# Nanobody substitutions against an Oscillospiraceae protein

The target was the large polyvalent protein associated domain-containing protein from Oscillospiraceae.

Target sequence: MKVEFTFDKEQIQQYGYTVDAVKQTILRGFVAKGLRCTSDDEPMTFTDSGHKEDFSNMWAILMALLRTDWFPKFAASCTWYDDDGTQEDVLSQAWKIQRQKMA

Starting nanobody, numbered sequentially along the chain: QLQLVESGGGLVQAGGSLRLSCTASGFAILMGWFRQGPGKEREFVASISSIRDSTNYADSVKGRFTISRDNAKNTLYLQMNSLKSEDTAVYYCAASDESKLKLVQDEDAYDYWGKGTRVTVSS

Computed backbone of the complex, before any changes:
Amino acid sequence: MKVEFTFDKEQIQQYGYTVDAVKQTILRGFVAKGLRCTSDDEPMTFTDSGHKEDFSNMWAILMALLRTDWFPKFAASCTWYDDDGTQEDVLSQAWKIQRQKMA
Amino acid sequence: QLQLVESGGGLVQAGGSLRLSCTASGFAILMGWFRQGPGKEREFVASISSIRDSTNYADSVKGRFTISRDNAKNTLYLQMNSLKSEDTAVYYCAASDESKLKLVQDEDAYDYWGKGTRVTVSS
Repeated sequence: MKVEFTFDKEQIQQYGYTVDAVKQTILRGFVAKGLRCTSDDEPMTFTDSGHKEDFSNMWAILMALLRTDWFPKFAASCTWYDDDGTQEDVLSQAWKIQRQKMA
Repeated sequence: QLQLVESGGGLVQAGGSLRLSCTASGFAILMGWFRQGPGKEREFVASISSIRDSTNYADSVKGRFTISRDNAKNTLYLQMNSLKSEDTAVYYCAASDESKLKLVQDEDAYDYWGKGTRVTVSS
């Protein structure tokens, strides 16, 4: 399993942040759960480490990112790759999360 | 509870150098410096994470300031070179012992704060 991130550099800089600050925040979230960063460049990439709880931990982080006020604005893409070869556009769920927060 | 104590502030001429220190009562996974100039809101200066010792700098201080830490002493440093009058501020040490999904440039990424040390840069 893996997830790939790309970032909207113009939007990040327009809000007064650096791309590195965004990347390091995401890195801290994944590393705190024992997940591996396999690329610091775009796409910034994280994989499971072969542990049974890695799937639930990775998706918990992704859902938490979608609930922040910054990640849906600063991510250009966020793509999940399952072990069976399926892909998911994680950002496409952002509007569903915002509607749930309003409910 | 983490206690943070800053030191090293003072009066310095423009173009000069100063080194700030912050002693923490325990380990923190994220530490940083913020500053508040006269009549201004507090702003981010620099941060360092224990994860790969990753550093971040505000654009206004890049190339002039260097953040570092000594884990054996639980001490954070800010080396300030080529000081300008715009650097005049109270400098605050900040820390977090939790991984949050907060941007490291934002104050809400940090739970513990020192009382500050004053830096005055004369022209």

All structures and binding outcomes here were computed, and none was measured.

Mutant 1. Arginine in place of the binder's Lys102 was predicted to be beneficial. Both residues made a backbone hydrogen bond to target Thr25, and both carried a positive charge, so the contacts did not explain the gain. This mutant became the running best.

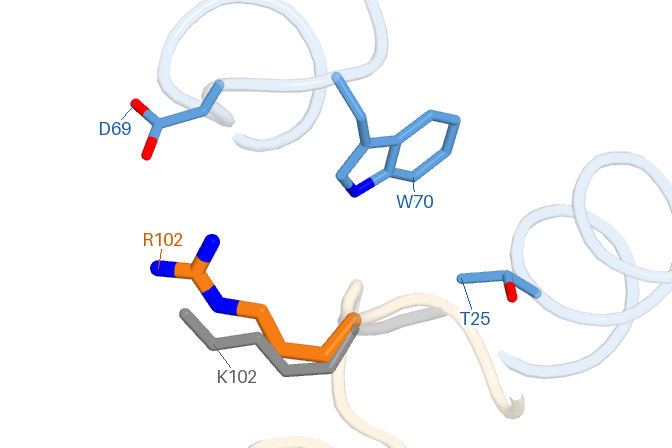
Arginine in place of Lys102 near target Thr25, Asp69 and Trp70, with the old side chain gray, the new one orange and target residues blue. Throughout, dashed lines are the polar contacts of just the one model drawn; the text goes by what most predictions agree on, which may be fewer bonds.

Mutant 2. Threonine in place of Ser49 was predicted to be strongly deleterious. The serine only grazed Arg28, on a target helix, and the mutant could not be placed on the target with confidence. There may have been no room for an extra methyl group, but without a reliable model this remained a guess.

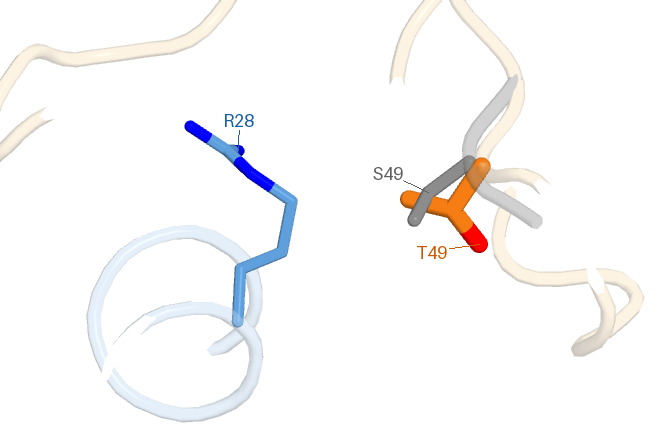
Threonine in place of Ser49, laid onto the earlier pose beside target Arg28.

Mutant 3. With valine in place of Leu101, the nanobody was predicted to bind much more weakly. The leucine, in the CDR3 loop, lay against the target's helical Ala64 and Leu65 and made a backbone hydrogen bond to target Trp70. The valine mutant gave no dependable binding geometry. Its shorter side chain, branched next to the backbone, may have fitted this hydrophobic patch poorly.

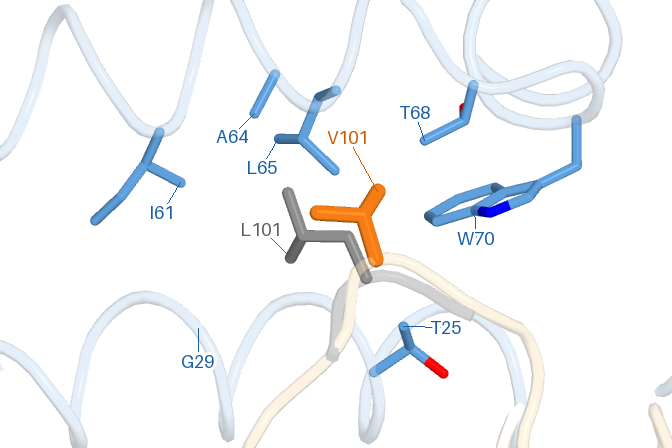
Valine in place of Leu101, laid onto the earlier pose near target Ala64, Leu65 and Trp70.

Mutant 4. Threonine in place of Ser54, together with proline in place of Val104, greatly improved the modelled interface. The positions kept their respective target partners, Gln24 and Ala21. Elsewhere, binder Ile29 gained contact with target Arg28, and binder Leu103 with target Thr25. Binder Arg52 lost touch with target Cys37, while binder Arg102 and Gln105 lost hydrogen bonds to target Thr25 and Thr18, respectively. Proline restricts the backbone and may have steadied CDR3, though this mutant alone could not apportion credit. Both substitutions were carried forward.

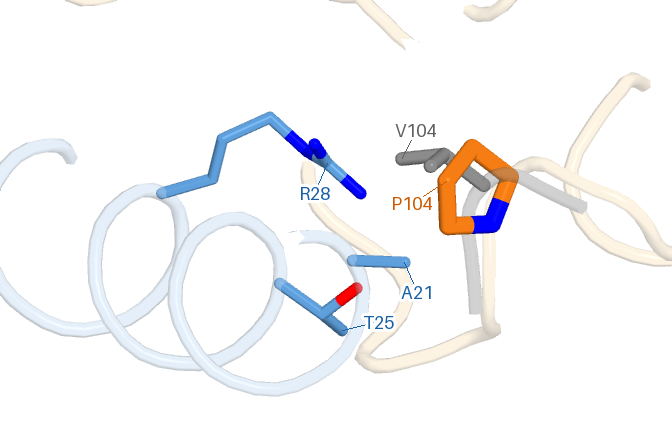
Proline in place of Val104, with target Ala21, Thr25 and Arg28.

Mutant 5. Tryptophan in place of Leu30 and glutamate in place of Ser49 made the modelled interface deteriorate sharply. Both positions still touched target Arg28, but the glutamate formed no salt bridge with it. Binder Thr55 lost its backbone hydrogen bond to target Gln24, and binder Arg102 lost the salt bridge it made with target Asp69 in the running best. Crowding around Arg28 was a plausible cause, though neither substitution was tested alone.

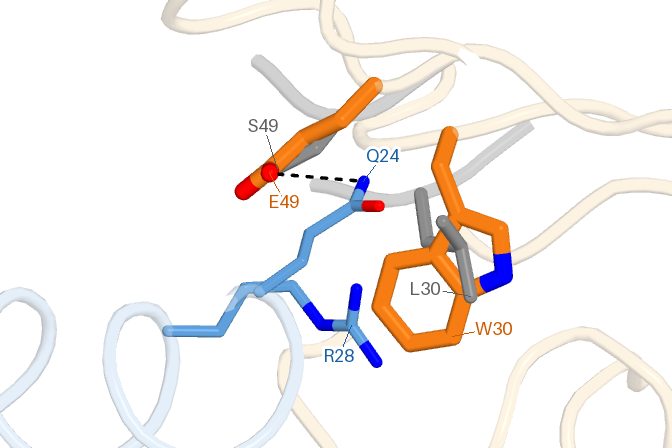
Tryptophan in place of Leu30 and glutamate in place of Ser49, with target Gln24 and Arg28.

Mutant 6. Serine in place of Thr54, a return to the starting residue, was predicted to tighten binding. Either side chain rested against target Gln24, leaving the preference unexplained. This mutant became the running best. Since it differed from mutant 1 only by Pro104, the earlier large gain could now be assigned to the proline.

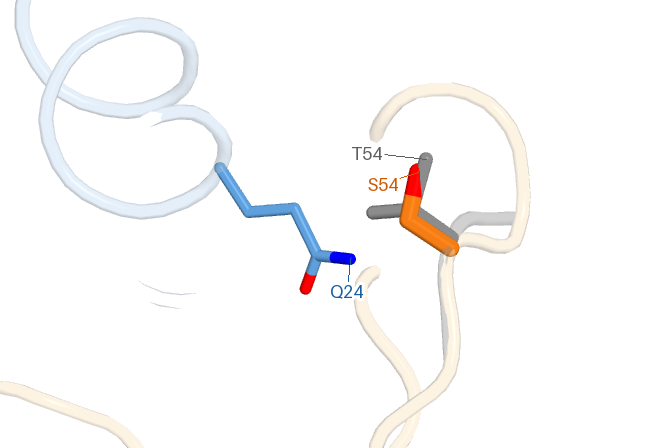
Serine in place of Thr54, beside target Gln24.

Mutant 7. Threonine in place of Ser54, combined with glycine in place of Arg102, was predicted to be deleterious. Position 54 stayed against target Gln24, while position 102 exchanged its salt bridge with target Asp69 for a backbone hydrogen bond to target Arg28. Losing the charge pair may have mattered, but threonine alone had already fared worse than serine, so the glycine's share was unclear.

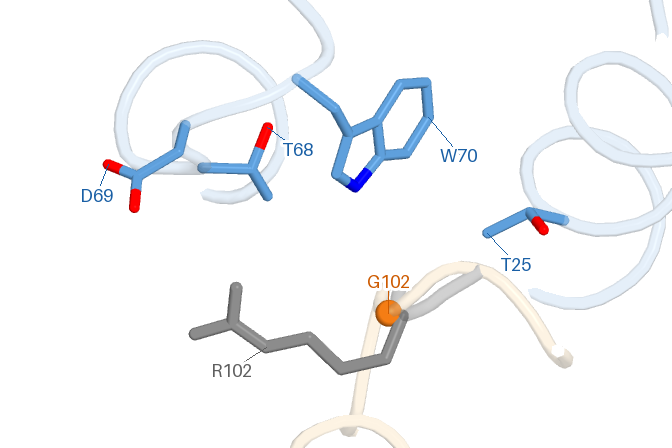
Glycine in place of Arg102, with target Thr25, Thr68, Asp69 and Trp70.

Mutant 8. Tyrosine in place of Asp106 gave much weaker predicted binding. Like the aspartate, it touched and hydrogen-bonded to Tyr17 in a target loop, but neighbouring binder Gln105 lost its hydrogen bond to the backbone of target Gly16. The bulky ring may have disturbed the local fit, or the negative charge may have been useful.

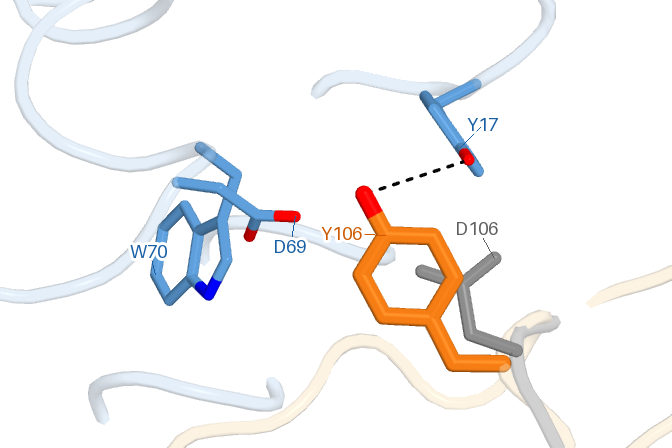
Tyrosine in place of Asp106, with target Tyr17, Asp69 and Trp70.

Mutant 9. With proline in place of Leu103, the modelled interface deteriorated. The leucine occupied a largely hydrophobic pocket formed by target Tyr17, Val22, Thr25, Trp70 and Phe74. Proline reached only Tyr17 and Trp70, and the hydrogen bond from binder Gln105 to target Gly16 disappeared. The compact ring probably left part of the pocket empty.

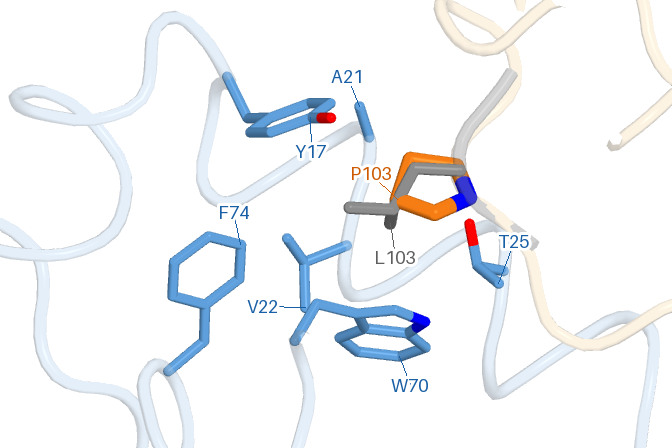
Proline in place of Leu103, among target Tyr17, Val22, Thr25, Trp70 and Phe74.

Mutant 10. The mutant with isoleucine in place of Arg52 and valine in place of Gln105 was predicted to bind more weakly. The arginine had touched target Leu27 and formed a salt bridge with target Asp40. Isoleucine lay along target Gln24, Leu27, Arg28 and Val31 but offered no charge, while valine stayed against target Tyr17 without the bond to Gly16. Binder Ile51 traded target Leu27 for Ala32, binder Asn56 left target Ala21, and binder Ser99 lost its hydrogen bond to target Gly29. The added nonpolar contact apparently did not repay these losses, although the effects of the two substitutions could not be separated.

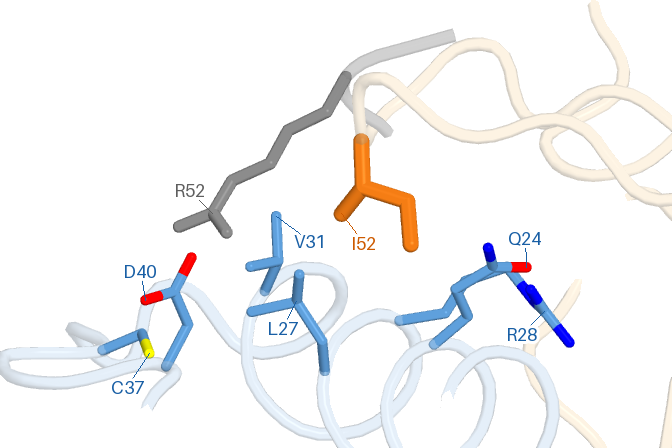
Isoleucine in place of Arg52, with target Gln24, Leu27, Arg28, Val31 and Asp40.

Mutant 11. Valine in place of Leu103 was predicted to be highly deleterious. It kept contact with target Tyr17 and Trp70 but fell short of Val22, Thr25 and Phe74. Binder Gln105 again lost its bond to target Gly16, while binder Arg102 gained a backbone hydrogen bond to target Arg28. Taken with the proline result, this suggested that the pocket needed leucine's reach as well as its hydrophobicity.

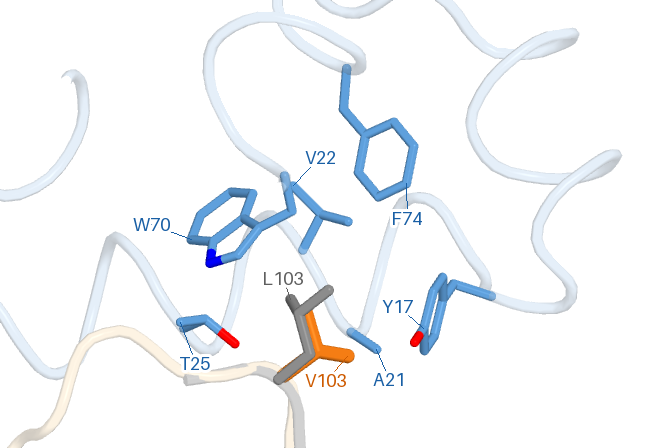
Valine in place of Leu103, among target Tyr17, Val22, Thr25, Trp70 and Phe74.

Mutant 12. Glycine in place of Ser49 weakened predicted binding. The serine's marginal contact with target Arg28 vanished, binder Arg52 came away from target Leu27, and binder Asn56 lost a hydrogen bond to target Gln24. Although it contributed little directly, the serine may have held the CDR2 loop in a shape that flexible glycine could not maintain.

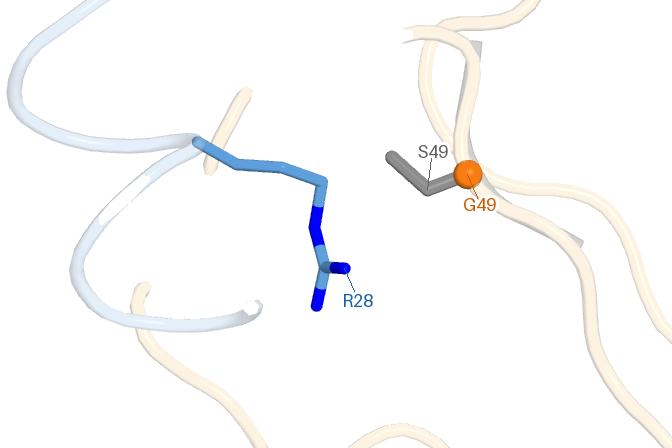
Glycine in place of Ser49, near target Arg28.

Mutant 13. Isoleucine in place of Leu101 caused a large deterioration in the modelled interface. It kept the contacts with target Ala64 and Leu65 and the backbone hydrogen bond to Trp70, and also reached target Thr68. Binder Arg102 gained a backbone hydrogen bond to target Arg28. These contacts did not account for the result. Isoleucine and valine both branch at the beta carbon, however, so this position may have tolerated that shape poorly.

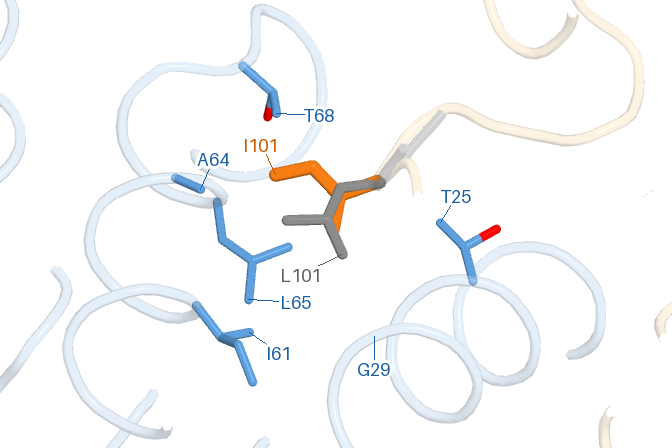
Isoleucine in place of Leu101, with target Ala64, Leu65 and Thr68.

Mutant 14. Proline in place of Glu107 was predicted to be deleterious. Neither residue made lasting contact with the target, yet binder Arg102 lost its salt bridge with target Asp69, and binder Gln105 and Asp106 lost their hydrogen bonds to target Gly16 and Tyr17, respectively. The proline probably acted indirectly, by bending the loop that presented those residues.

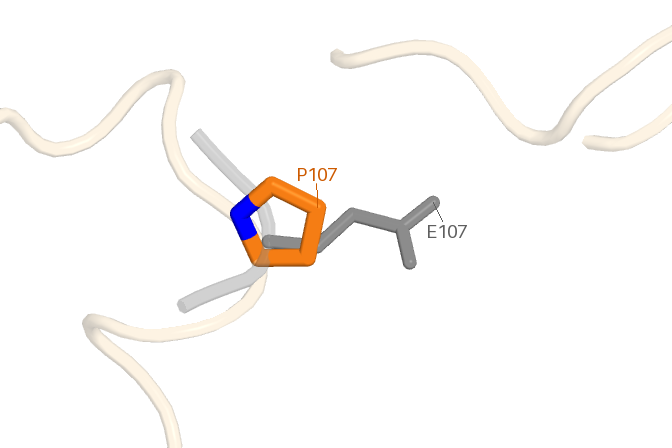
Proline in place of Glu107, with no target residue near enough to be drawn.

Mutant 15. With tyrosine in place of Ser99, the nanobody was predicted to bind more weakly. The serine touched target Arg28 and hydrogen-bonded to the backbone of target Gly29. Tyrosine kept the former contact and reached target Ala32, but gave up the hydrogen bond, and binder Ile29 parted from target Arg28. A short hydroxyl side chain seemed better suited to this close approach to the helix.

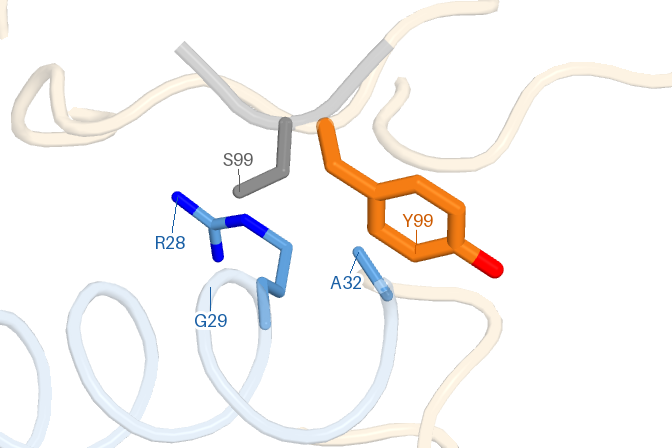
Tyrosine in place of Ser99, with target Arg28, Gly29 and Ala32.

Mutant 16. Methionine in place of Gln105 was predicted to be neutral. It lost the hydrogen bond to the backbone of target Gly16, remained against target Tyr17 and added contact with target Ala21. Nonpolar contact from a side chain of similar length may have offset the missing bond. The running best kept its glutamine.

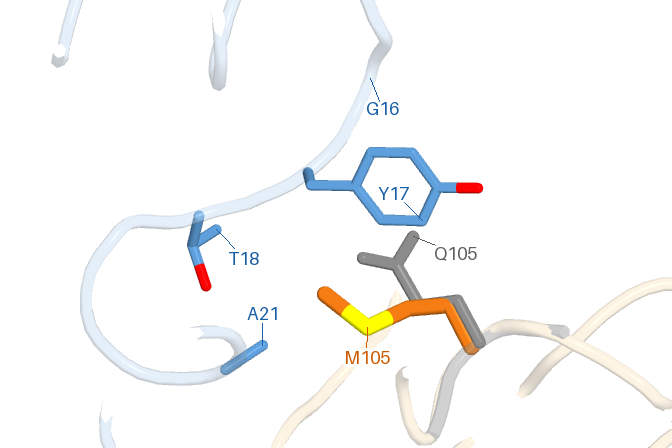
Methionine in place of Gln105, with target Gly16, Tyr17, Thr18 and Ala21.

Mutant 17. Glycine in place of Arg52 greatly weakened predicted binding. The salt bridge with target Asp40 and the contact with target Leu27 were both lost, leaving only a faint brush with target Gln24. Binder Ile29 left target Arg28, and the hydrogen bond from binder Ser99 moved from the backbone of target Gly29 to that of Arg28. The long, charged arginine had probably anchored this part of the interface.

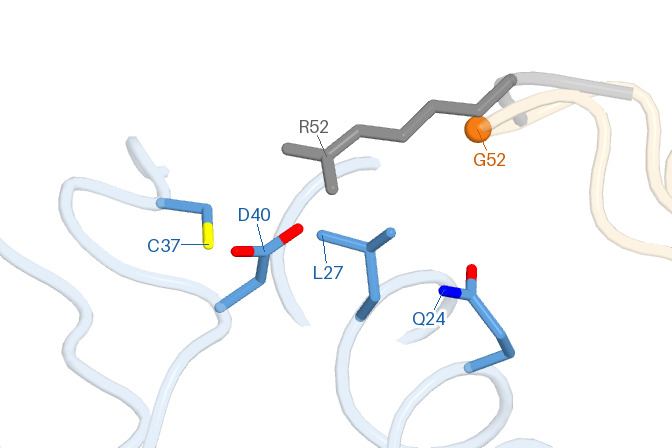
Glycine in place of Arg52, with target Gln24, Leu27, Cys37 and Asp40.

Mutant 18. Glutamate in place of Leu30 was predicted to be strongly deleterious. It stayed against target Arg28 and even formed a salt bridge with it, while binder Arg102 gained a backbone hydrogen bond to the same residue. However, binder Ile29 lost contact with that arginine, and binder Ser99 lost its bond to target Gly29. The new charge pair may not have repaid the cost of stripping water from a carboxylate and removing nonpolar cover.

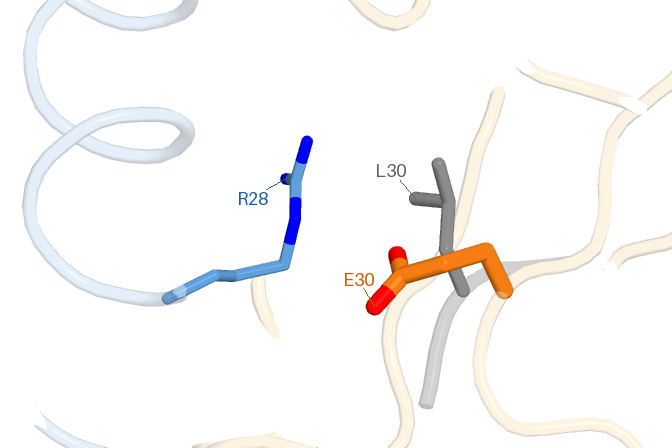
Glutamate in place of Leu30, beside target Arg28.

The best design overall was mutant 6, with arginine in place of Lys102 and proline in place of Val104. Its interface was modelled with confidence, and it was predicted to bind much more tightly than the starting nanobody.

Final sequence: QLQLVESGGGLVQAGGSLRLSCTASGFAILMGWFRQGPGKEREFVASISSIRDSTNYADSVKGRFTISRDNAKNTLYLQMNSLKSEDTAVYYCAASDESKLRLPQDEDAYDYWGKGTRVTVSS

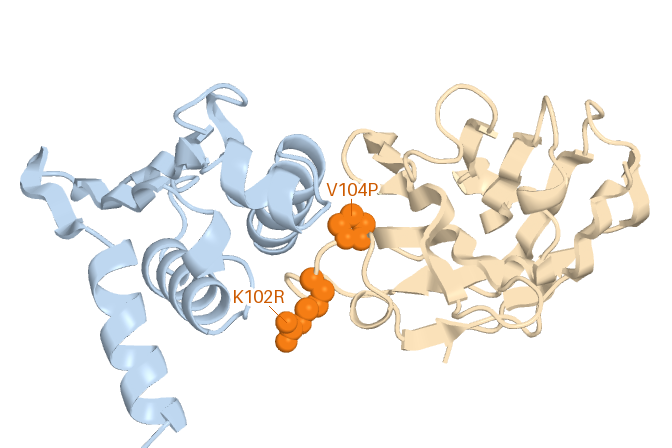
The whole final complex, with the target pale blue, the binder pale orange and the side chains that differ from the start as orange spheres.

The predictions favored a binder built around two CDR3 leucines: Leu101 against target Ala64 and Leu65, and Leu103 in the pocket lined by target Tyr17, Val22, Thr25, Trp70 and Phe74. Beside them, they preferred arginine at 102, within reach of target Asp69, and proline at 104, against target Ala21. Next to target Tyr17, position 105 accepted either glutamine or methionine, while position 106 did much better with aspartate than with tyrosine. Along the target helix bearing Arg28, the models favored nonpolar leucine at binder position 30, small serines at 49, 54 and 99, and an arginine at 52 long enough to pair with target Asp40.

The predictions disfavored beta-branched residues at 101, shorter ones at 103, aromatic bulk at 99 or 106, glutamate at 30, glycine at 49 or 52, threonine at 49 or 54, and proline at 107. An extra contact or salt bridge did not reliably improve the modelled interface, and residues with little or no direct contact still mattered, probably by supporting the shape of the binding loops.